Client: A lone histidine stands out at this site, among charged side chains and a hydrophobic patch. The target is large ribosomal subunit protein bL17 from Pelobacter propionicus: MRHLKSGRRLGRKTSHREAMFRNMVTSLFAHEKITTTDAKAKEIRSVAEKMITLGKRGDLHSTRIAAAFIREKSVVTKLFSTIAPRYKERAGGYTRIIKVGSRNGDAAPMSIIELVEEEFTPKASRA

The starting design is a helical minibinder of 77 residues: DEQEEEIRRLQRELAALEAQIEREAPGNKDLKEFLAIKKELMKTVGDKDSAIATLLFLILIAKGLLEMIREEARARQ

Backbone model:
Amino acid sequence: MRHLKSGRRLGRKTSHREAMFRNMVTSLFAHEKITTTDAKAKEIRSVAEKMITLGKRGDLHSTRIAAAFIREKSVVTKLFSTIAPRYKERAGGYTRIIKVGSRNGDAAPMSIIELVEEEFTPKASRA
Amino acid sequence: DEQEEEIRRLQRELAALEAQIEREAPGNKDLKEFLAIKKELMKTVGDKDSAIATLLFLILIAKGLLEMIREEARARQ
Repeated sequence: MRHLKSGRRLGRKTSHREAMFRNMVTSLFAHEKITTTDAKAKEIRSVAEKMITLGKRGDLHSTRIAAAFIREKSVVTKLFSTIAPRYKERAGGYTRIIKVGSRNGDAAPMSIIELVEEEFTPKASRA
Repeated sequence: DEQEEEIRRLQRELAALEAQIEREAPGNKDLKEFLAIKKELMKTVGDKDSAIATLLFLILIAKGLLEMIREEARARQ
């Protein structure tokens, strides 16, 4: 009876959380819009905006650093060639979160996180 | 408190990854640029939730850099 401490597999849960997070951020840049829980959308927004700032730098090492996170070359290319140039004149606020209610079944609060389209947006907040 | 413990844990993990990259690729230019980016990103952290998300992001980059360095070293064989 070699007890296995299933409840102590926090390391595996953390690795799964990391993979999901990387995949969601990658999907946000690939599709420019994803649906997830409110809590995850807030986490993703912080990172996605930092990735866009990295893309605005546009140098070789910034590209390699982005590639270290995203792992899909076509998505890195899209970030640096298409997405980041959209926001050249903007100092932040590259994403928005839109609440869309609760999911059936588990009632988790859900949101859409999406990239803000290129258009003039005053520094005035959307709040 | 709990968020402070989590921040310290993530900082230690990140430092260990940075040290491992330096050990496996001394003077690596991607690590040098990563450290500059880390410094800039940590300046803009305004609360504990933002710090945790930023550190997790930096850890995932550092893990990816280490993998890239190992792949590049093997390819030079």

Consultant: That histidine is the target's His61. All the structures here are computed, not measured, as is every verdict on whether binding rises, falls or holds.

Client: The first design makes Lys29Glu and Asp30Tyr in binder helix 2. Lys29 grazes target His61, while Asp30 hydrogen-bonds to it and forms a salt bridge with target Arg64. What happens?

Consultant: It is predicted to bind worse, so the start remains the template, our best design so far. Glu29 takes over the bridge to Arg64, but Tyr30 finds no lasting partner. The new ion pair probably cannot replace an aspartate that engages both target residues.

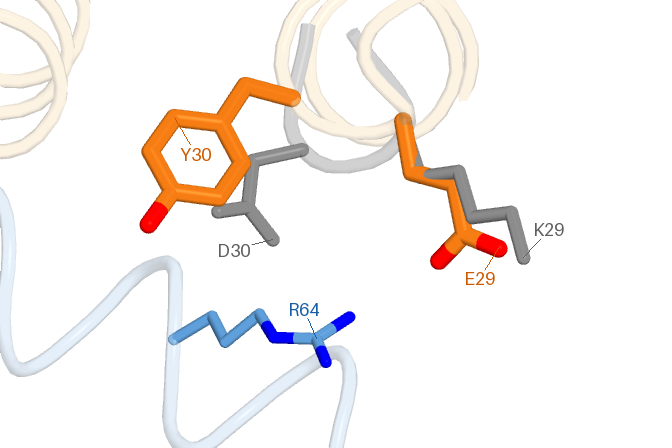
Asp30Tyr and Lys29Glu near target Arg64, with the old binder overlaid on the new pose, old side chains gray, new ones orange and target residues blue. In every panel, a dashed line is a polar contact in that particular model; the text counts only contacts that most of the models share.

Client: What about Ile37Phe in helix 2 with Leu56Met in helix 3? Ile37 rests against target Leu54 and Arg57, and Leu56 against target Glu18 and Phe21.

Consultant: The modelled interface improves, and this becomes the template. Phe37 meets target Leu54 and Ile65, while Met56 lies against target Arg17 and Phe21. The larger ring plausibly covers the hydrophobic surface more fully, though this pair alone cannot assign credit.

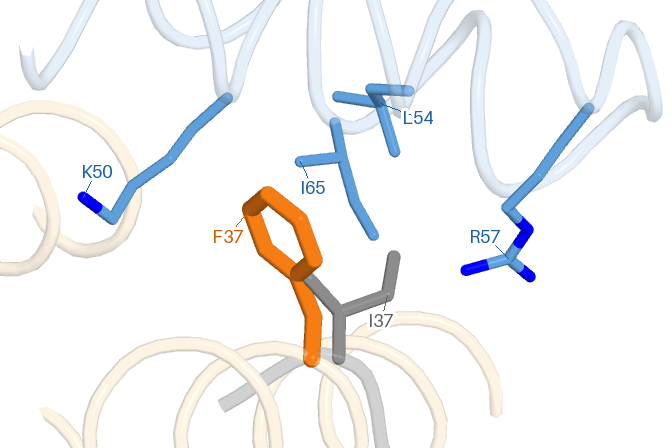
Ile37Phe beside target Lys50, Leu54, Arg57 and Ile65.

Client: Next come Glu33Gln and Glu72Trp. In helix 2, Glu33 pairs with target Arg57 and touches His61; in helix 3, Glu72 pairs with target Arg64.

Consultant: That is a poorer predicted binder, and neither substitution stays. Gln33 contacts target His61 and Ile65 and hydrogen-bonds to Ser62, while Trp72 only skims Arg64. Both salt bridges go, but the cost could instead come from a bulky tryptophan left with little to cover.

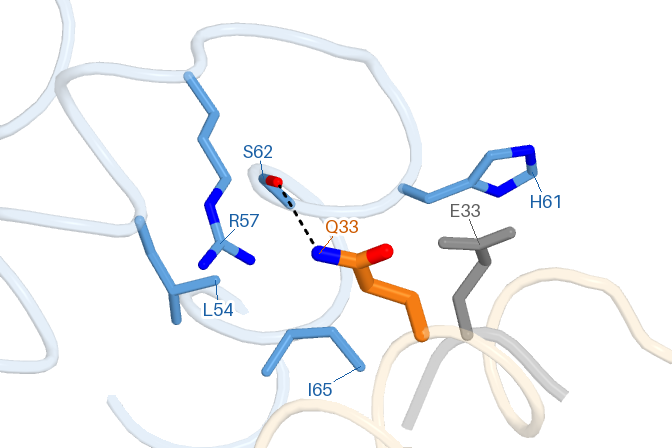
Glu33Gln among target Arg57, His61, Ser62 and Ile65.

Client: And Lys29Glu with Lys43Glu, both in helix 2? In the template, Lys29 leans on target His61 and Lys43 has no stable partner.

Consultant: Predicted binding is essentially unchanged, so the template stands. Glu29 brushes His61, and the binder's Glu43 stays unengaged. These peripheral positions seem to tolerate charge reversal, which points to Asp30Tyr as the trouble in the first design.

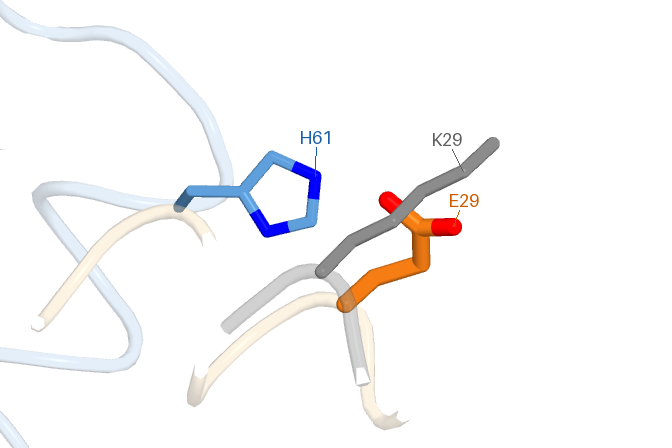
Lys29Glu next to target His61.

Client: Suppose Lys29His changes that same His61 contact, alongside Thr44Gln. Thr44, in helix 2, just reaches target Lys50.

Consultant: The prediction is about level, and the template is kept. His29 makes only glancing contact with His61, and Gln44 holds on to nothing. Neither position appears to contribute much here.

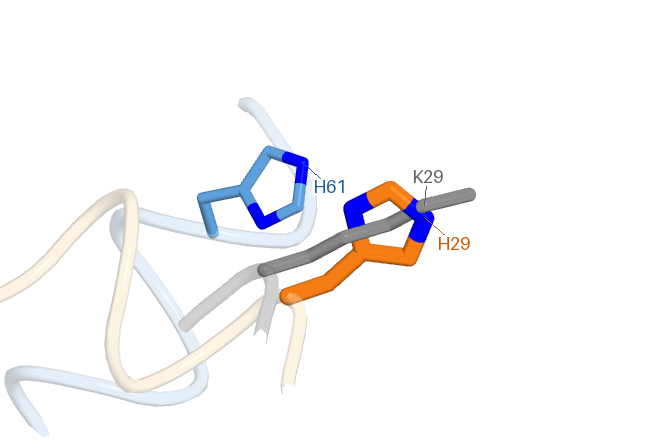
Lys29His next to target His61.

Client: How do Gly64Phe and Glu72Gln fare in helix 3? Gly64 lies just within reach of target Ala68, and Glu72 bridges to target Arg64.

Consultant: They are expected to hurt badly and are dropped. The binder cannot be placed reliably, so its new contacts are unknown. Glycine lets a helix approach its partner closely, and a phenyl ring there may simply not fit.

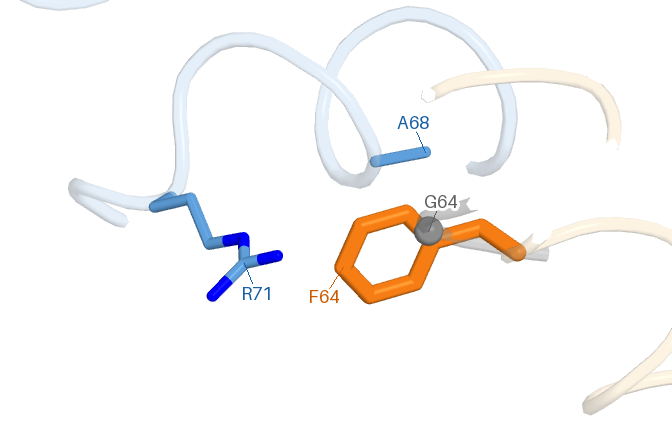
Gly64Phe with target Ala68 and Arg71.

Client: Take Asp30Asn with Leu60Phe. Asp30 holds target His61 and Arg64, while Leu60, in helix 3, nestles against target Glu18, Arg22 and Phe69.

Consultant: Predicted binding is sharply reduced, and the template stays. There is no trustworthy arrangement to inspect. Asparagine removes the charge that attracts Arg64, and phenylalanine may overfill the leucine's space; either could be responsible.

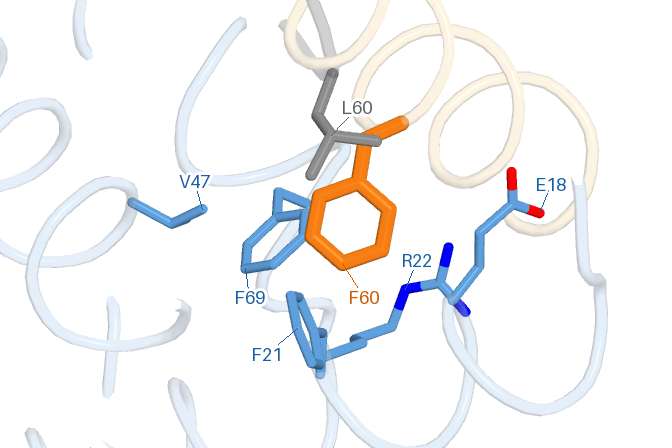
Leu60Phe among target Glu18, Phe21, Arg22 and Phe69.

Client: What of Leu41Ala and Phe57Met? Leu41, in helix 2, touches target Lys50. Phe57, in helix 3, sits on target Val47, Met51 and Phe69.

Consultant: This design is predicted to bind better and takes over as template. Ala41 still touches Lys50, and Met57 keeps the ring's partners while adding Lys50. Binder Ser50 and Thr54 gain hydrogen bonds to target Ser46 and Lys50, respectively. Slimmer side chains may let the helices settle closer, though the two effects cannot be separated.

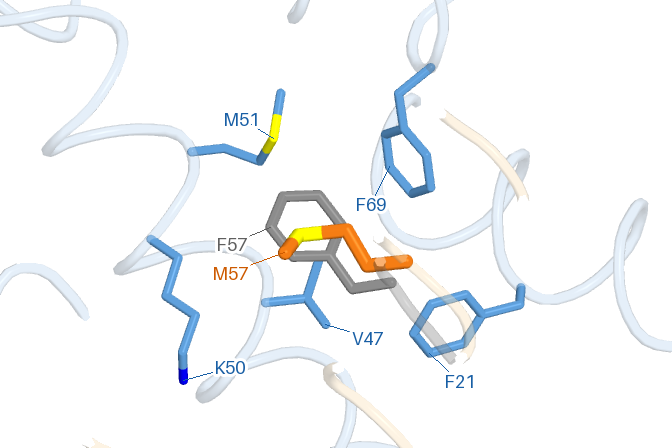
Phe57Met among target Val47, Lys50, Met51 and Phe69.

Client: Now Thr44Asp with Met56Leu. In this template Thr44 hydrogen-bonds to target Lys50, and Met56 lies along target Arg17 and Phe21.

Consultant: The modelled interface holds roughly steady, and neither is adopted. Asp44 scarcely reaches Lys50, Leu56 only grazes Arg17, and the hydrogen bonds from binder Ser50 and Thr54 disappear. Those contacts seem dispensable.

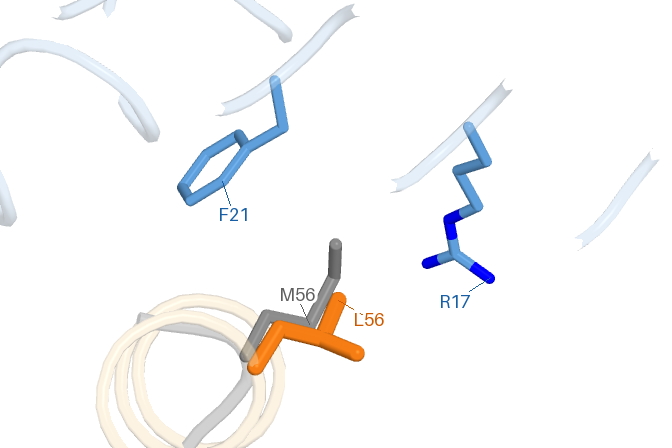
Met56Leu beside target Arg17 and Phe21.

Client: What do Glu33His and Glu72Gln do? These binder glutamates pair with target Arg57 and Arg64, respectively.

Consultant: They leave predicted binding about the same, and the template with it. His33 rests on target His61 and Ile65, while Gln72 has no regular partner. Both bridges appear expendable, so their loss alone hardly explains the earlier result with Glu33Gln and Glu72Trp. It also makes Gly64Phe the likelier culprit in its pairing with Glu72Gln.

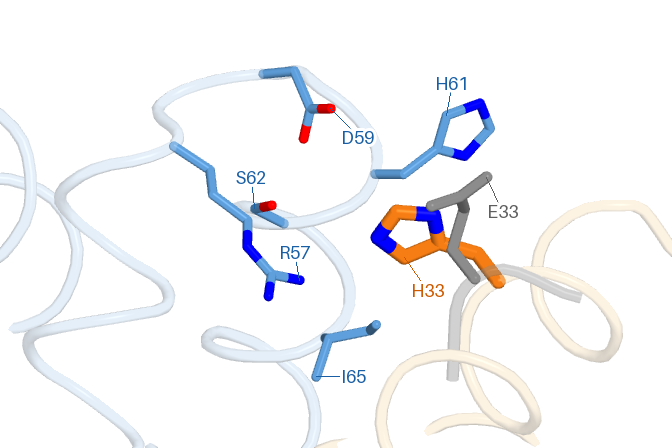
Glu33His near target Arg57, His61 and Ile65.

Client: Consider Phe37Ser and Thr44Gln. Phe37 now presses on target Lys50 and Leu54, and Thr44 has its hydrogen bond to that lysine.

Consultant: The design is a far poorer predicted binder and is set aside. No dependable binding geometry emerges. Since Thr44Gln is tolerated on the previous template, the likely cause is replacing a broad hydrophobic ring with small, polar serine.

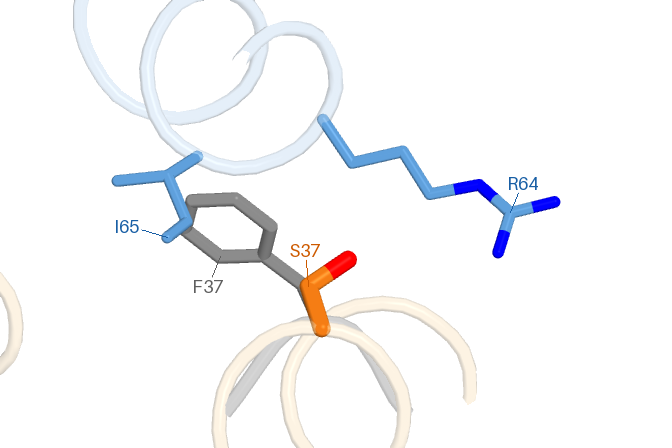
Phe37Ser with target Arg64 and Ile65, the old binder overlaid on the new pose.

Client: How about Glu33Ala with Ala41Ile? Glu33 engages target Arg57 and His61, and Ala41 touches target Lys50.

Consultant: They are expected neither to help nor to hurt, so the template is retained. Ala33 keeps the His61 contact without the salt bridge, and Ile41 still meets Lys50. Position 41 apparently has room for a branched side chain but gains little from it.

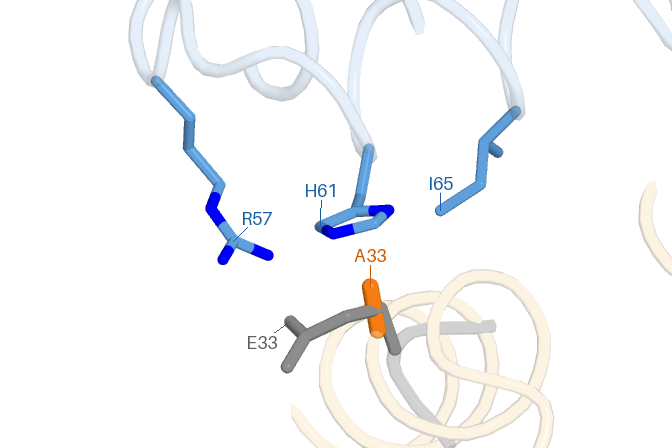
Glu33Ala near target Arg57, His61 and Ile65.

Client: And restoring two starting residues, with Phe37Ile and Met56Leu? Phe37 covers target Lys50 and Leu54; Met56 covers target Arg17 and Phe21.

Consultant: The modelled interface deteriorates greatly, and both are discarded. Ile37 touches target Leu54 and Ile65 but misses Lys50, and Leu56 retains only Arg17. Met56Leu is tolerated alongside Thr44Asp, so losing the ring probably matters most. Hydrophobicity alone seems insufficient at position 37.

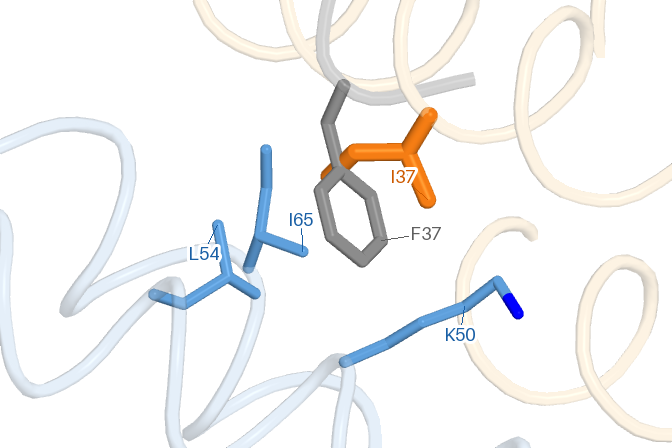
Phe37Ile beside target Lys50, Leu54 and Ile65.

Client: Then there is Phe37Lys with Met57Leu. Phe37 has those same partners, and Met57 spans target Val47, Lys50, Met51 and Phe69.

Consultant: It is predicted to bind far worse, leaving the template in place. The placement is too uncertain to read contacts from. Lysine removes the ring and brings positive charge near target Lys50, while branched leucine may fit less easily than methionine. Their shares are unknown.

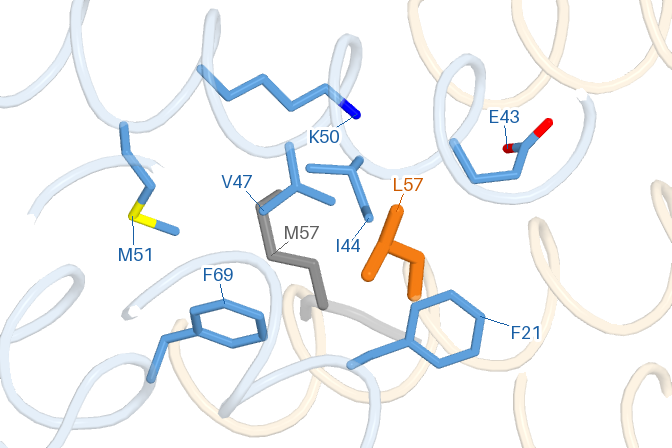
Met57Leu among target Val47, Lys50, Met51 and Phe69.

Client: What follows from Gly64Val and Glu67Trp in helix 3? Gly64 lightly contacts target Ala68 and Arg71, and Glu67 forms a salt bridge with that arginine.

Consultant: Predicted binding falls steeply, so neither carries forward. Val64 presses on Ala68, binder Leu65 and Met68 lose their hold on it, and Trp67 finds no steady partner. Valine may prop the helix away, consistent with Gly64Phe, although the lost bridge could also count.

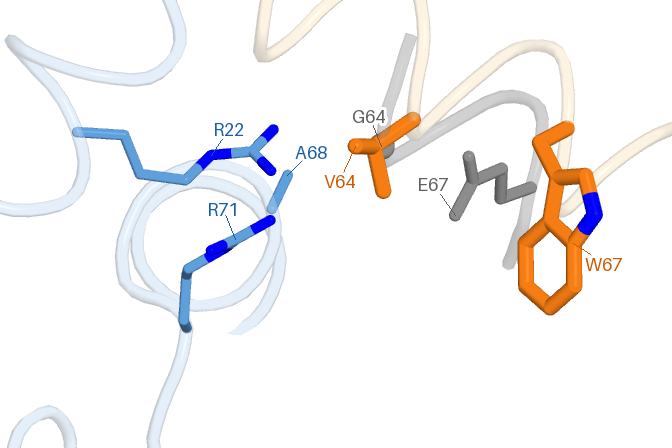
Gly64Val and Glu67Trp with target Arg22, Ala68 and Arg71.

Client: What if Phe37Tyr accompanies Met56Leu? Again, Phe37 starts on target Lys50 and Leu54, and Met56 on target Arg17 and Phe21.

Consultant: It is a comparable predicted binder, and the template stands. Tyr37 contacts target Leu54 and Ile65 and hydrogen-bonds to the Lys50 backbone, while Leu56 keeps both partners. This differs from the Phe37Ile design only at position 37, which strongly suggests that an aromatic ring is what counts there.

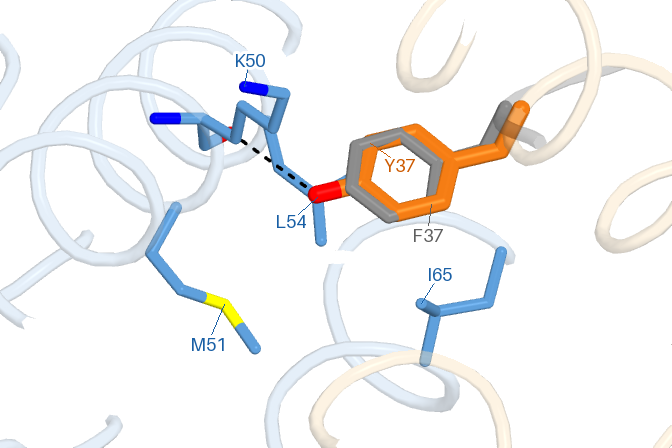
Phe37Tyr beside target Lys50, Met51, Leu54 and Ile65.

Client: And Ala41Ile with Met56Leu, changing the contact with target Lys50 and those with target Arg17 and Phe21?

Consultant: Predicted binding hardly moves, and the template is unchanged. Ile41 stays against Lys50, while Leu56 just brushes Arg17. Both positions seem to accept different aliphatic side chains.

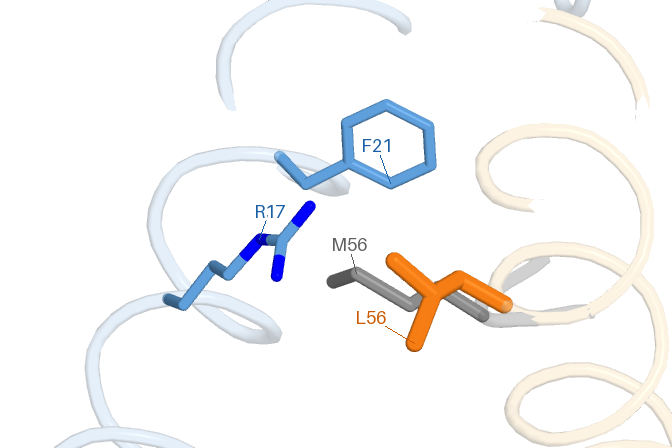
Met56Leu with target Arg17 and Phe21.

Client: How does Glu33Ala do with Asp49Thr? Glu33 engages target Arg57 and His61, whereas Asp49, in helix 3, has no consistent target contact.

Consultant: Predicted binding is improved, and both substitutions enter the template. Ala33 touches His61, and Thr49 now rests against target Glu43. Removing a negative charge near that glutamate plausibly helps. Glu33Ala is neutral when paired with Ala41Ile, which points toward Asp49Thr without isolating it.

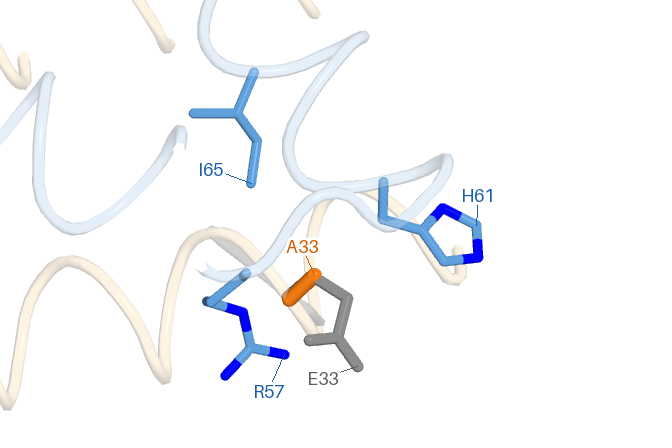
Glu33Ala with target Arg57, His61 and Ile65.

Client: Which design comes out best overall?

Consultant: That last one, which is predicted to bind far better than the start, with a confidently modelled interface. It carries Glu33Ala, Ile37Phe, Leu41Ala, Asp49Thr, Leu56Met and Phe57Met: DEQEEEIRRLQRELAALEAQIEREAPGNKDLKAFLAFKKEAMKTVGDKTSAIATLMMLILIAKGLLEMIREEARARQ

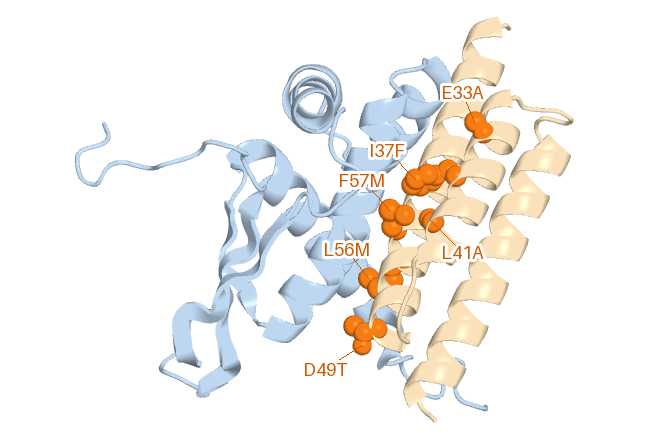
The whole final complex, with the target pale blue, the binder pale orange and side chains that differ from the start as orange spheres.

Client: So what does this target want from a binder?

Consultant: The predictions favor a closely fitted hydrophobic face on binder helices 2 and 3. The clearest preference is phenylalanine or tyrosine at binder position 37, against target Lys50 and Leu54. Flexible Met57 suits the target's Val47, Met51 and Phe69 patch, with binder Leu60 and Ile61 also meeting Phe69. Binder Gly64 appears to leave needed room for target Ala68.

Around that core, the favored design keeps Asp30 against target His61 and Arg64, Glu67 paired with target Arg71, and neutral Thr49 beside target Glu43, though the evidence for each comes from paired substitutions. Binder positions 29, 33, 41, 43, 44 and 56 are more forgiving, and not every salt bridge needs preserving.

On the binder, the predictions argue against serine, lysine or isoleucine at 37 and added bulk at 64. More tentatively, they discourage large aromatic side chains at 30, 60, 67 and 72.